The target is an ACT domain-containing protein from Anaeroplasma, possibly a single domain of it: MIVNQLAIYTQNDKGNVYNILKILGDKKINIVSLNLADTEDFGILRLITEDNKAAQKALTDEGYMTTLTDLLSIMVKNEPGDLEKILKKLADAKVNIEYIYSYSKDGYTYILIKTDDLEATRKILE

The starting design is a minibinder of 94 residues: PSKEELKKERLRKFVKDLLDILLDVLYRLRKRSDTDKKEIEEHLKLAKEYKAEFENTDSSKDESIKKKVFKVMNKVAEKYPDAGLVEKIEKLYQ

Predicted starting complex, target first:
């Protein structure tokens, strides 16, 4: 499954993540998943929301740089070895994983993977 | 130098790098035959104005200039995702 991610390019000012979340909360936009890739001065806040286009508009209107990026989403039932089997297939095919994170909803875990070629990656995992 | 002064210096360098990236990408887009030249010239006018503002003001304006630059960058990245703008910005985050 392909899901769309909203990335926000931030400065590591105090309260910057809070300000982003407040803007989205004021617009009643639910956040499904959140990941912060951070350095001392800068960060990329990666979100899955229920309305990424509305979230993007709200944030670009406030002066944030944002992008929309597709990720591969894989549902696992939280059984031992399920994720390991998936990652072994990718390793055997020498797929480069740029980043990976997850969220849980309704008793399922969704693994989010960015690779150089999502369609090729999806076919490997079929 | 103090931690606050170092933070101001890093922000100033970041804004300078954003302006350089935006101008470089816009100049390259102007040369492509498949782009909206009127729109690119409008973006160039703004980018040059923001660069002049950056060069003629102290660091107190760097945050506001950054937001103006990002506003143009968001429009360029949306319309020309193949211009490499986002990739160049992401190198600043390495």
């Amino acid at each position: 499954m392909i899901v769309n991610q909203l990335a926000i390019y931030t400065q590591n000012d105090k309260g910057n993540v809070y300000n982003i979340l407040k803007i989205l909360g004021d617009k009643k936009i639910n956040i499904v998943s959140l990941n912060l890739a951070d350095t001392e001065d800068f960060g990329i806040l990666r979100l899955i929301t229920e309305d990424n286009k509305a979230a993007q508009k709200a944030l670009t209107d406030e002066g944030y740089m944002t992008t929309l990026t597709d990720l591969l989403s894989i549902m696992v039932k939280n059984e031992p070895g399920d994720l390991e089997k998936i990652l072994k297939k990718l390793a055997d095919a020498k797929v480069n994983i740029e980043y990976i994170y997850s969220y849980s909803k309704d008793g399922y875990t969704y693994i989010l993977i960015k690779t150089d070629d999502l369609e090729a990656t999806r076919k490997i995992l079929e | 130098p103090s931690k606050e002064e170092l933070k101001k210096e890093r922000l100033r360098k970041f804004v300078k790098d954003l302006l350089d990236i935006l101008l470089d990408v816009l100049y390259r887009l102007r040369k492509r035959s498949d782009t909206d030249k009127k729109e690119i010239e409008e973006h160039l006018k703004l980018a040059k104005e923001y660069k002049a503002e950056f060069e003629n003001t102290d660091s107190s304006k760097d945050e506001s200039i950054k937001k103006k630059v990002f506003k143009v960058m968001n429009k360029v990245a949306e319309k020309y995702p193949d211009a490499g703008l986002v990739e160049k910005i992401e190198k600043l985050y390495q």

The site lies mostly on the target's strands and adjoining loops. Target Y9, F42, I44 and M65 offer nonpolar surface, accompanied by polar Q11, T60 and T67 and charged E40, D41 and R46. The binder faces them with helices 1, 3 and 4. Nothing here has been tested in an assay, so every structure and every effect on binding is a model's prediction. Each design edits the running best, initially the starting binder, and is compared with it.

What happens with N74->L, in helix 3?

This edit is predicted to diminish binding greatly and is set aside. Binder N74 rests against target T60 and M65 and hydrogen bonds to the backbone of target Y64 and T66. Leucine is similar in size but cannot make those bonds, a likely cause, though the edited binder cannot be placed reliably on the target.

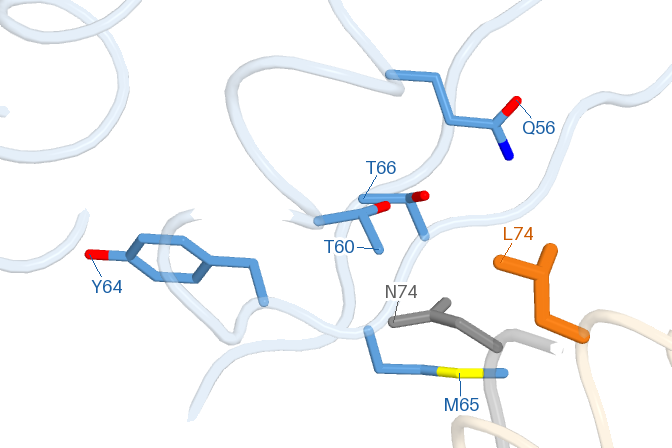
N74->L is shown near target T60, Y64, M65 and T66, with the old side chain gray, the new one orange and target residues blue. Here and below, any dashes link polar atoms that lie close in one sampled model; the discussion ignores those that don't recur across predictions.

How does V86->P fare in helix 4?

Proline is predicted to diminish binding, so valine stays. Binder V86 only grazes target Y9, M65 and T67, whereas P86 settles against T67. Binder I89 gains contact with target Y9, and binder E90 with target I44 and R46, but binder F14 leaves target Q11 and binder Y93 loses its hydrogen bond to the backbone of target T10. Those losses may outweigh the gains.

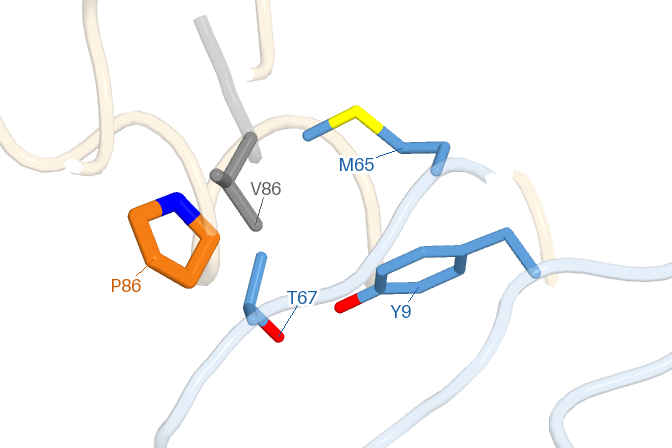
V86->P appears beside target Y9, M65 and T67.

What does F70->M do in helix 3?

The model predicts diminished binding, and the edit is dropped. Binder F70 lies against target M65, while the methionine design has no dependable modelled position. A broad, rigid ring may cover the target's methionine better than another flexible chain can.

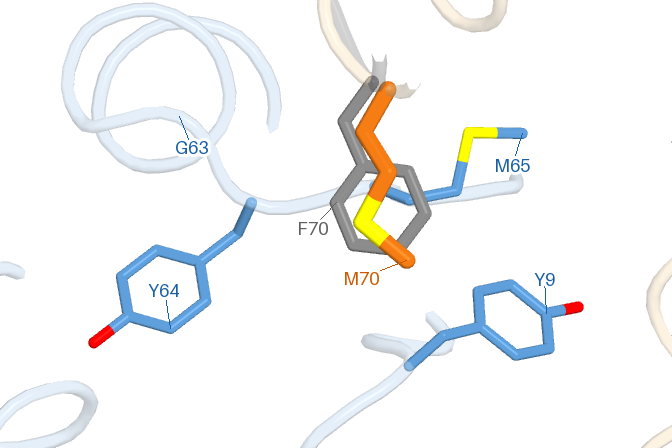
F70->M is drawn with target Y9, G63, Y64 and M65.

What comes of L92->N, in helix 4?

Predicted binding is about the same, and the running best keeps leucine. Binder L92 merely brushes target F42, and the polar N92 makes no lasting contact. Binder I89 picks up target Y9 as binder N74 loses its packing with target T60. Position 92 appears peripheral to the interface.

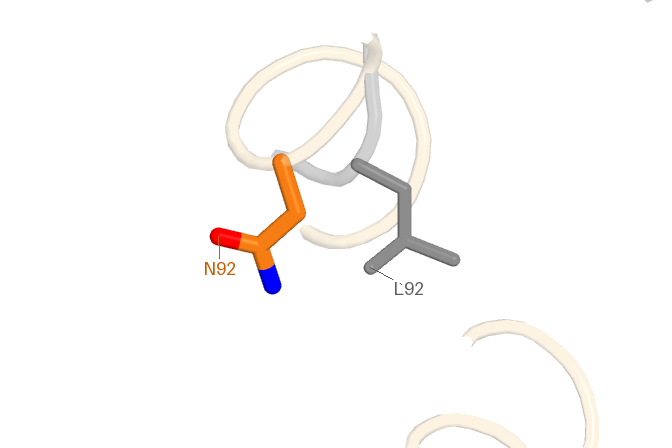
L92->N is shown with no target residue near enough to draw.

How does helix 4 take E90->M?

The edit is predicted to diminish binding and is not kept. Binder E90 leans on target Y9 and hydrogen bonds to it, despite the like charge of target E98 nearby. Methionine removes that charge but also the carboxylate that accepts the bond. The polar contact may matter more, although there is no trustworthy model of the new contacts.

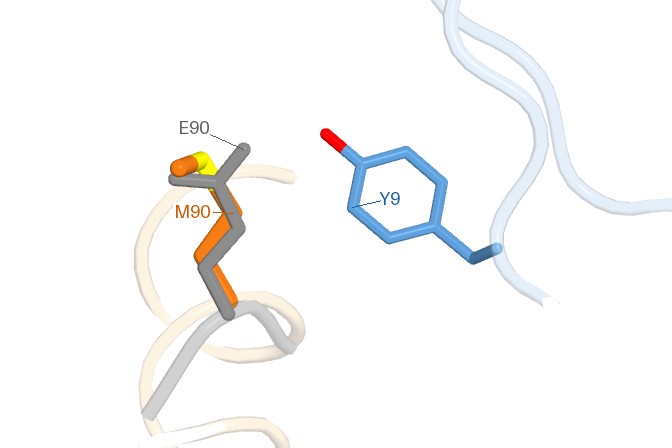
E90->M is seen next to target Y9.

What is the effect of K7->H, in helix 1?

It leaves predicted binding essentially unchanged, and lysine remains. Binder K7 has no consistent partner in this model, and H7 only skims target D13. Neither seems engaged enough to make a difference.

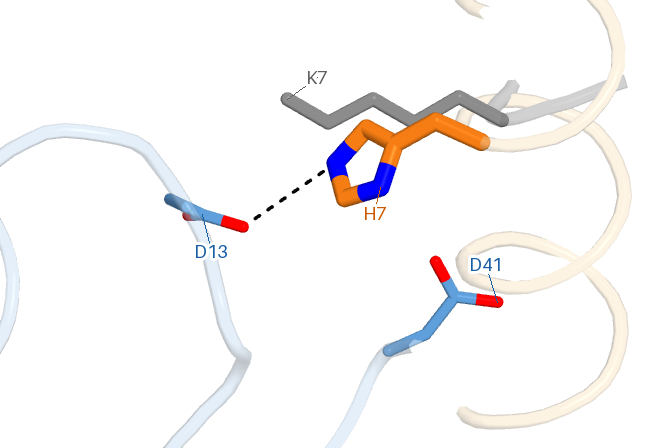
K7->H is pictured with target D13 and D41.

What follows from L11->F, also in helix 1?

Phenylalanine is predicted to boost binding, and this design becomes the running best. Binder L11 hardly reaches target Q11, but F11 packs against it, plausibly because the larger, flat ring spans the gap. The benefit comes even though binder F14 loses target Q11 and binder Y93 loses its hydrogen bond to the backbone of target T10.

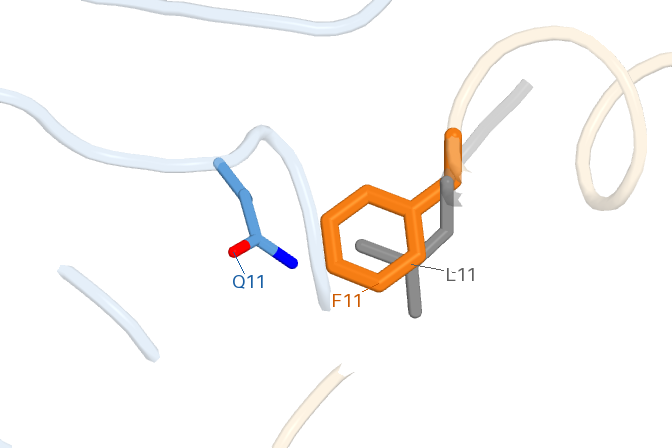
L11->F is shown beside target Q11.

What does N74->L do with binder F11 in place?

It is again predicted to diminish binding sharply, and asparagine stays. Binder N74 still touches target T60 and M65 and bonds to the backbone of target Y64 and T66, while the leucine design yields no reliable arrangement. The same result in two backgrounds supports the inference that the amide's hydrogen bonds anchor helix 3.

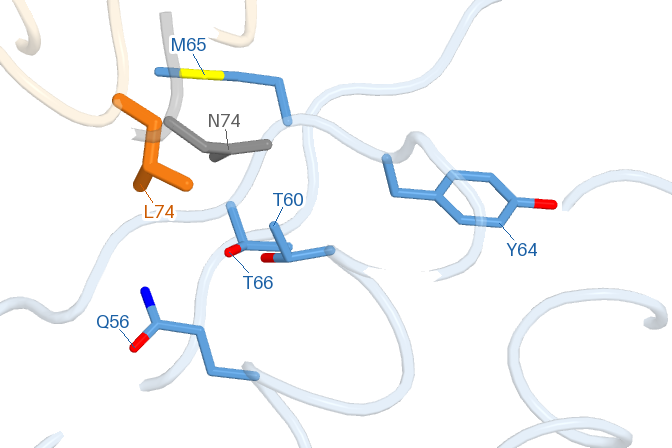
N74->L appears among target Q56, T60, Y64, M65 and T66.

What about V86->F, in helix 4?

Binding is predicted to diminish greatly, so the edit is discarded. In the running best, binder V86 sits against target T67. The phenylalanine design cannot be positioned with confidence, but one reasonable reading is that a space suited to valine has no room for an aromatic ring.

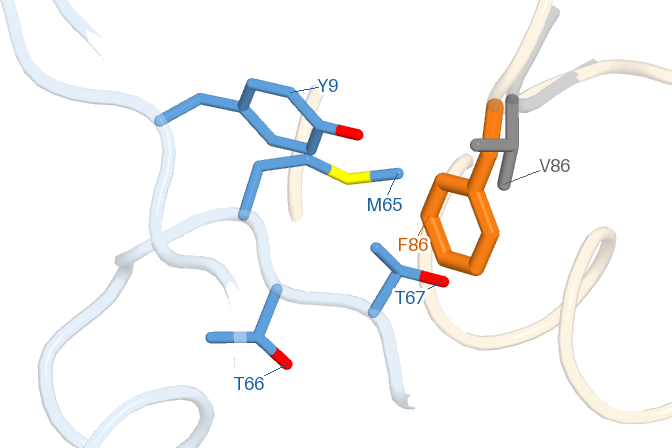
V86->F is drawn near target Y9, M65, T66 and T67.

How does R10->K + F14->M fare in helix 1?

Together the edits are predicted to boost binding, and both carry forward. Binder R10 packs and forms a salt bridge with target D41, whereas K10 bridges to both E40 and D41 on that loop. Binder M14 keeps the nonpolar contact that F14 has with target F42. Three contacts disappear: binder K7's salt bridge to target D13, binder K66's packing with target Q11, and binder Y93's with target G43. Pairing with both acids may help, but neither edit is tested alone, so neither can take the credit.

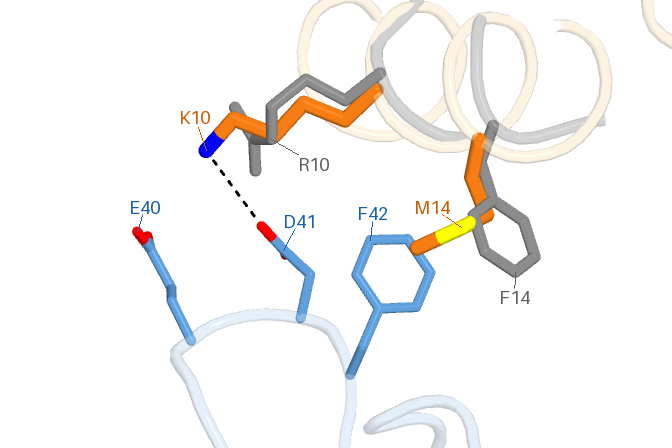
R10->K + F14->M is shown with target E40, D41 and F42.

What does Y93->F do in helix 4?

The prediction is for little change in binding, and tyrosine is retained. Binder Y93 nestles against target Y9, F42 and I44, and F93 keeps these partners while adding target T10. The shared ring, more than the hydroxyl, seems to do the work.

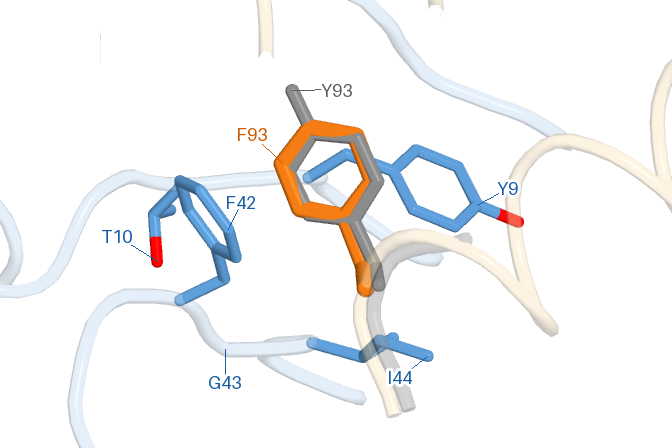
Y93->F appears among target Y9, T10, F42 and I44.

What happens with E63->H, in helix 3?

Histidine is predicted to diminish binding and is left out. The edit removes a negative charge, yet both side chains make only glancing contact with target Q11. The contacts do not explain this result.

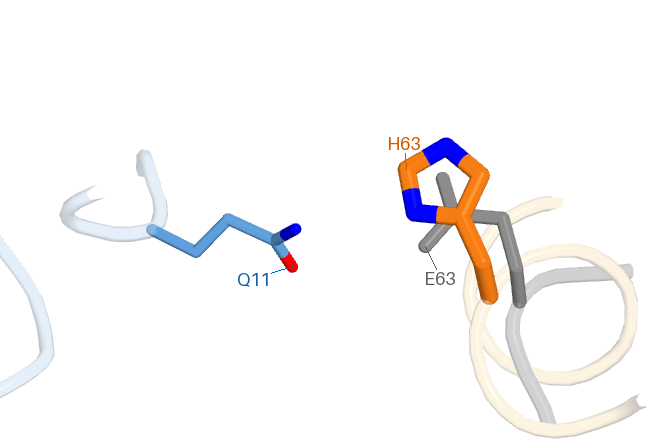
E63->H is pictured near target Q11.

How does helix 1 take M14->A?

This design is predicted to diminish binding, so methionine stays. Both side chains touch target F42, but alanine offers just a methyl group. It probably covers less of the target's ring than methionine or the original phenylalanine does.

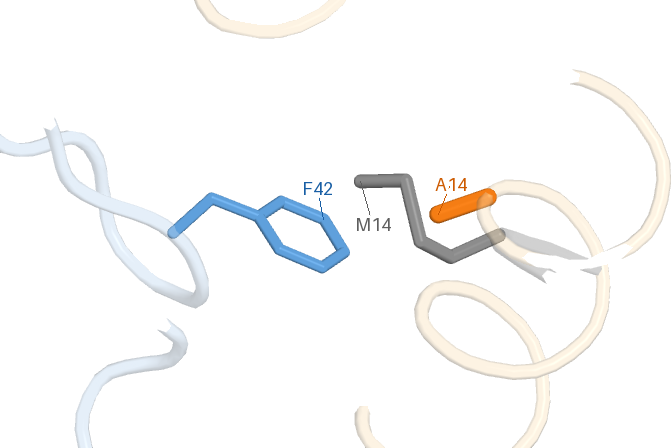
M14->A is seen beside target F42.

What comes of E90->D, in helix 4?

The shorter acid is predicted to boost binding and joins the running best. Binder D90 keeps the hydrogen bond and packing with target Y9, gives up target I44 and lies near the like-charged target E98. Meanwhile binder F70 gains target Y64, and binder I89 loses target M65. These mixed changes offer no clear cause, though aspartate, unlike methionine, preserves the bond to the tyrosine and may make it with a better fit.

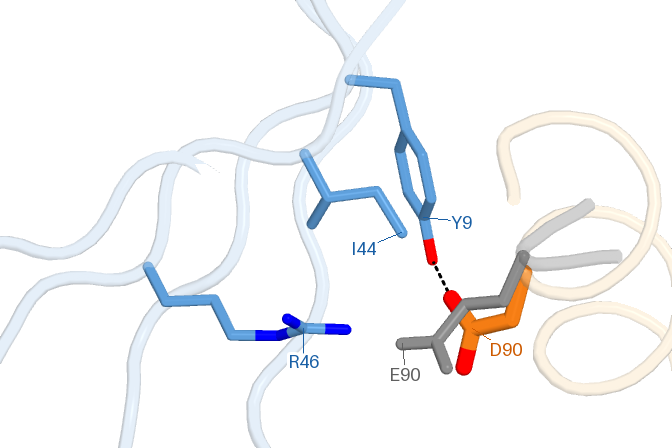
E90->D is drawn with target Y9, I44 and R46.

What is the effect of K10->F, in helix 1?

The model predicts greatly diminished binding, and lysine is kept. Binder F10 lies against target D41 and F42 but cannot replace the salt bridges that K10 makes with target E40 and D41. Binder F11 also loses contact with target F42, and binder F70 with target Y64. The acidic loop apparently favors a positive partner, which both arginine and lysine supply.

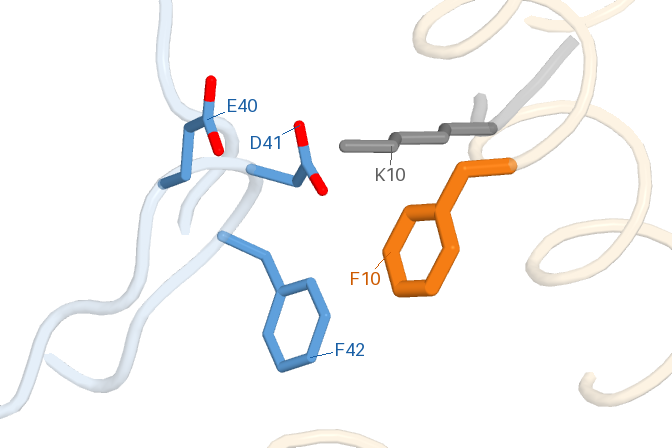
K10->F is shown near target E40, D41 and F42.

What about I89->L, in helix 4?

Leucine is predicted to boost binding and is carried forward. Binder I89 packs with target Y9, while L89 reaches both Y9 and M65. Moving the branch farther from the backbone may let it link the two nonpolar surfaces, and leucine generally suits helices well. In exchange, binder F70 no longer packs with target Y64, nor binder D90 with target Y9.

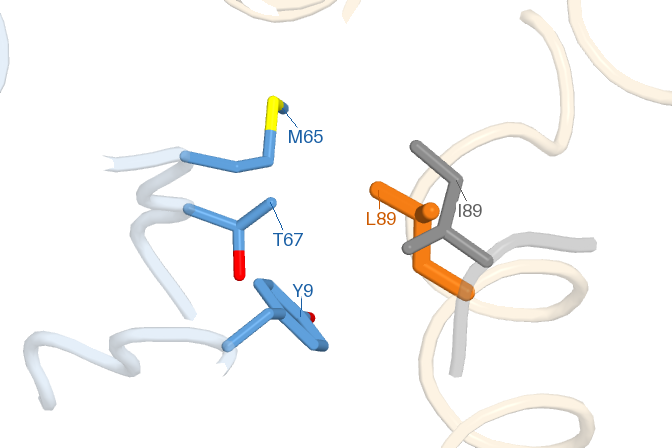
I89->L appears beside target Y9, M65 and T67.

How does V86->P fare in the present running best?

Here it is predicted to boost binding, and it is adopted. Both valine and proline rest on target T67, so the contacts do not account for the gain. Since the same edit is predicted to diminish binding in the starting design, its value seems to depend on the intervening edits, perhaps the binder's nearby L89 and D90.

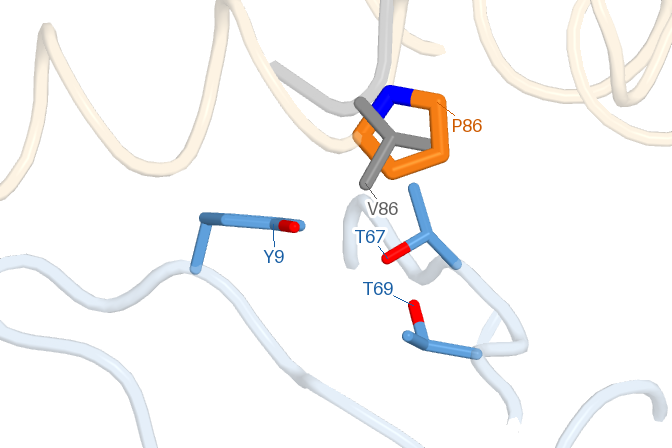
V86->P is pictured with target Y9, T67 and T69.

Which design is best overall?

It combines R10->K + L11->F + F14->M + V86->P + I89->L + E90->D. Its interface is modelled with confidence, and the edits together are predicted to boost binding greatly over the start.

Its sequence is: PSKEELKKEKFRKMVKDLLDILLDVLYRLRKRSDTDKKEIEEHLKLAKEYKAEFENTDSSKDESIKKKVFKVMNKVAEKYPDAGLPEKLDKLYQ

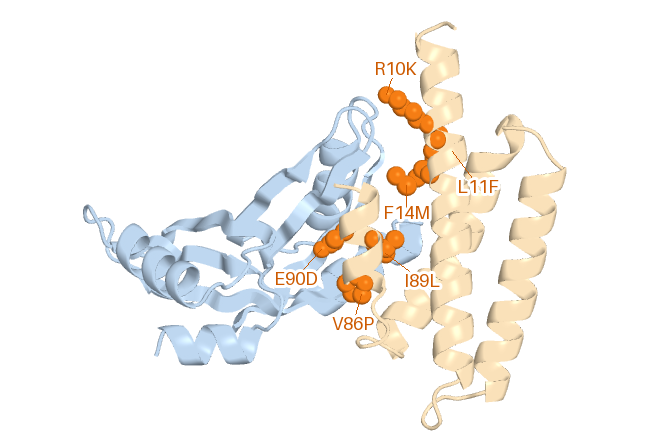
The whole final complex shows the target in pale blue and the binder in pale orange, with side chains that differ from the start as orange spheres.

What does this target want from a binder?

On binder helix 3, the predictions favor N74 for hydrogen bonds to the backbone of target Y64 and T66, with aromatic F70 and nonpolar M73 around target M65. On helix 1, they favor positive K10 at target E40 and D41, the ring of F11 on target Q11, and a substantial nonpolar side chain such as M14 on target F42.

On helix 4, they favor L89 across target Y9 and M65, and accept either tyrosine or phenylalanine at 93 against target Y9, F42 and I44. Position 90 suits a short acid, which in the final model hydrogen bonds to target Y9, touches target I44 and forms a salt bridge with target R46. Position 86 suits a compact residue on target T67, with proline favored only in the later background.

The predictions weigh most heavily against leucine at binder position 74 and phenylalanine at 10 or 86. They also disfavor methionine at 70 or 90, alanine at 14 and histidine at 63. Overall, they favor well-fitted nonpolar packing that preserves the polar partnerships at binder positions 10, 74 and 90.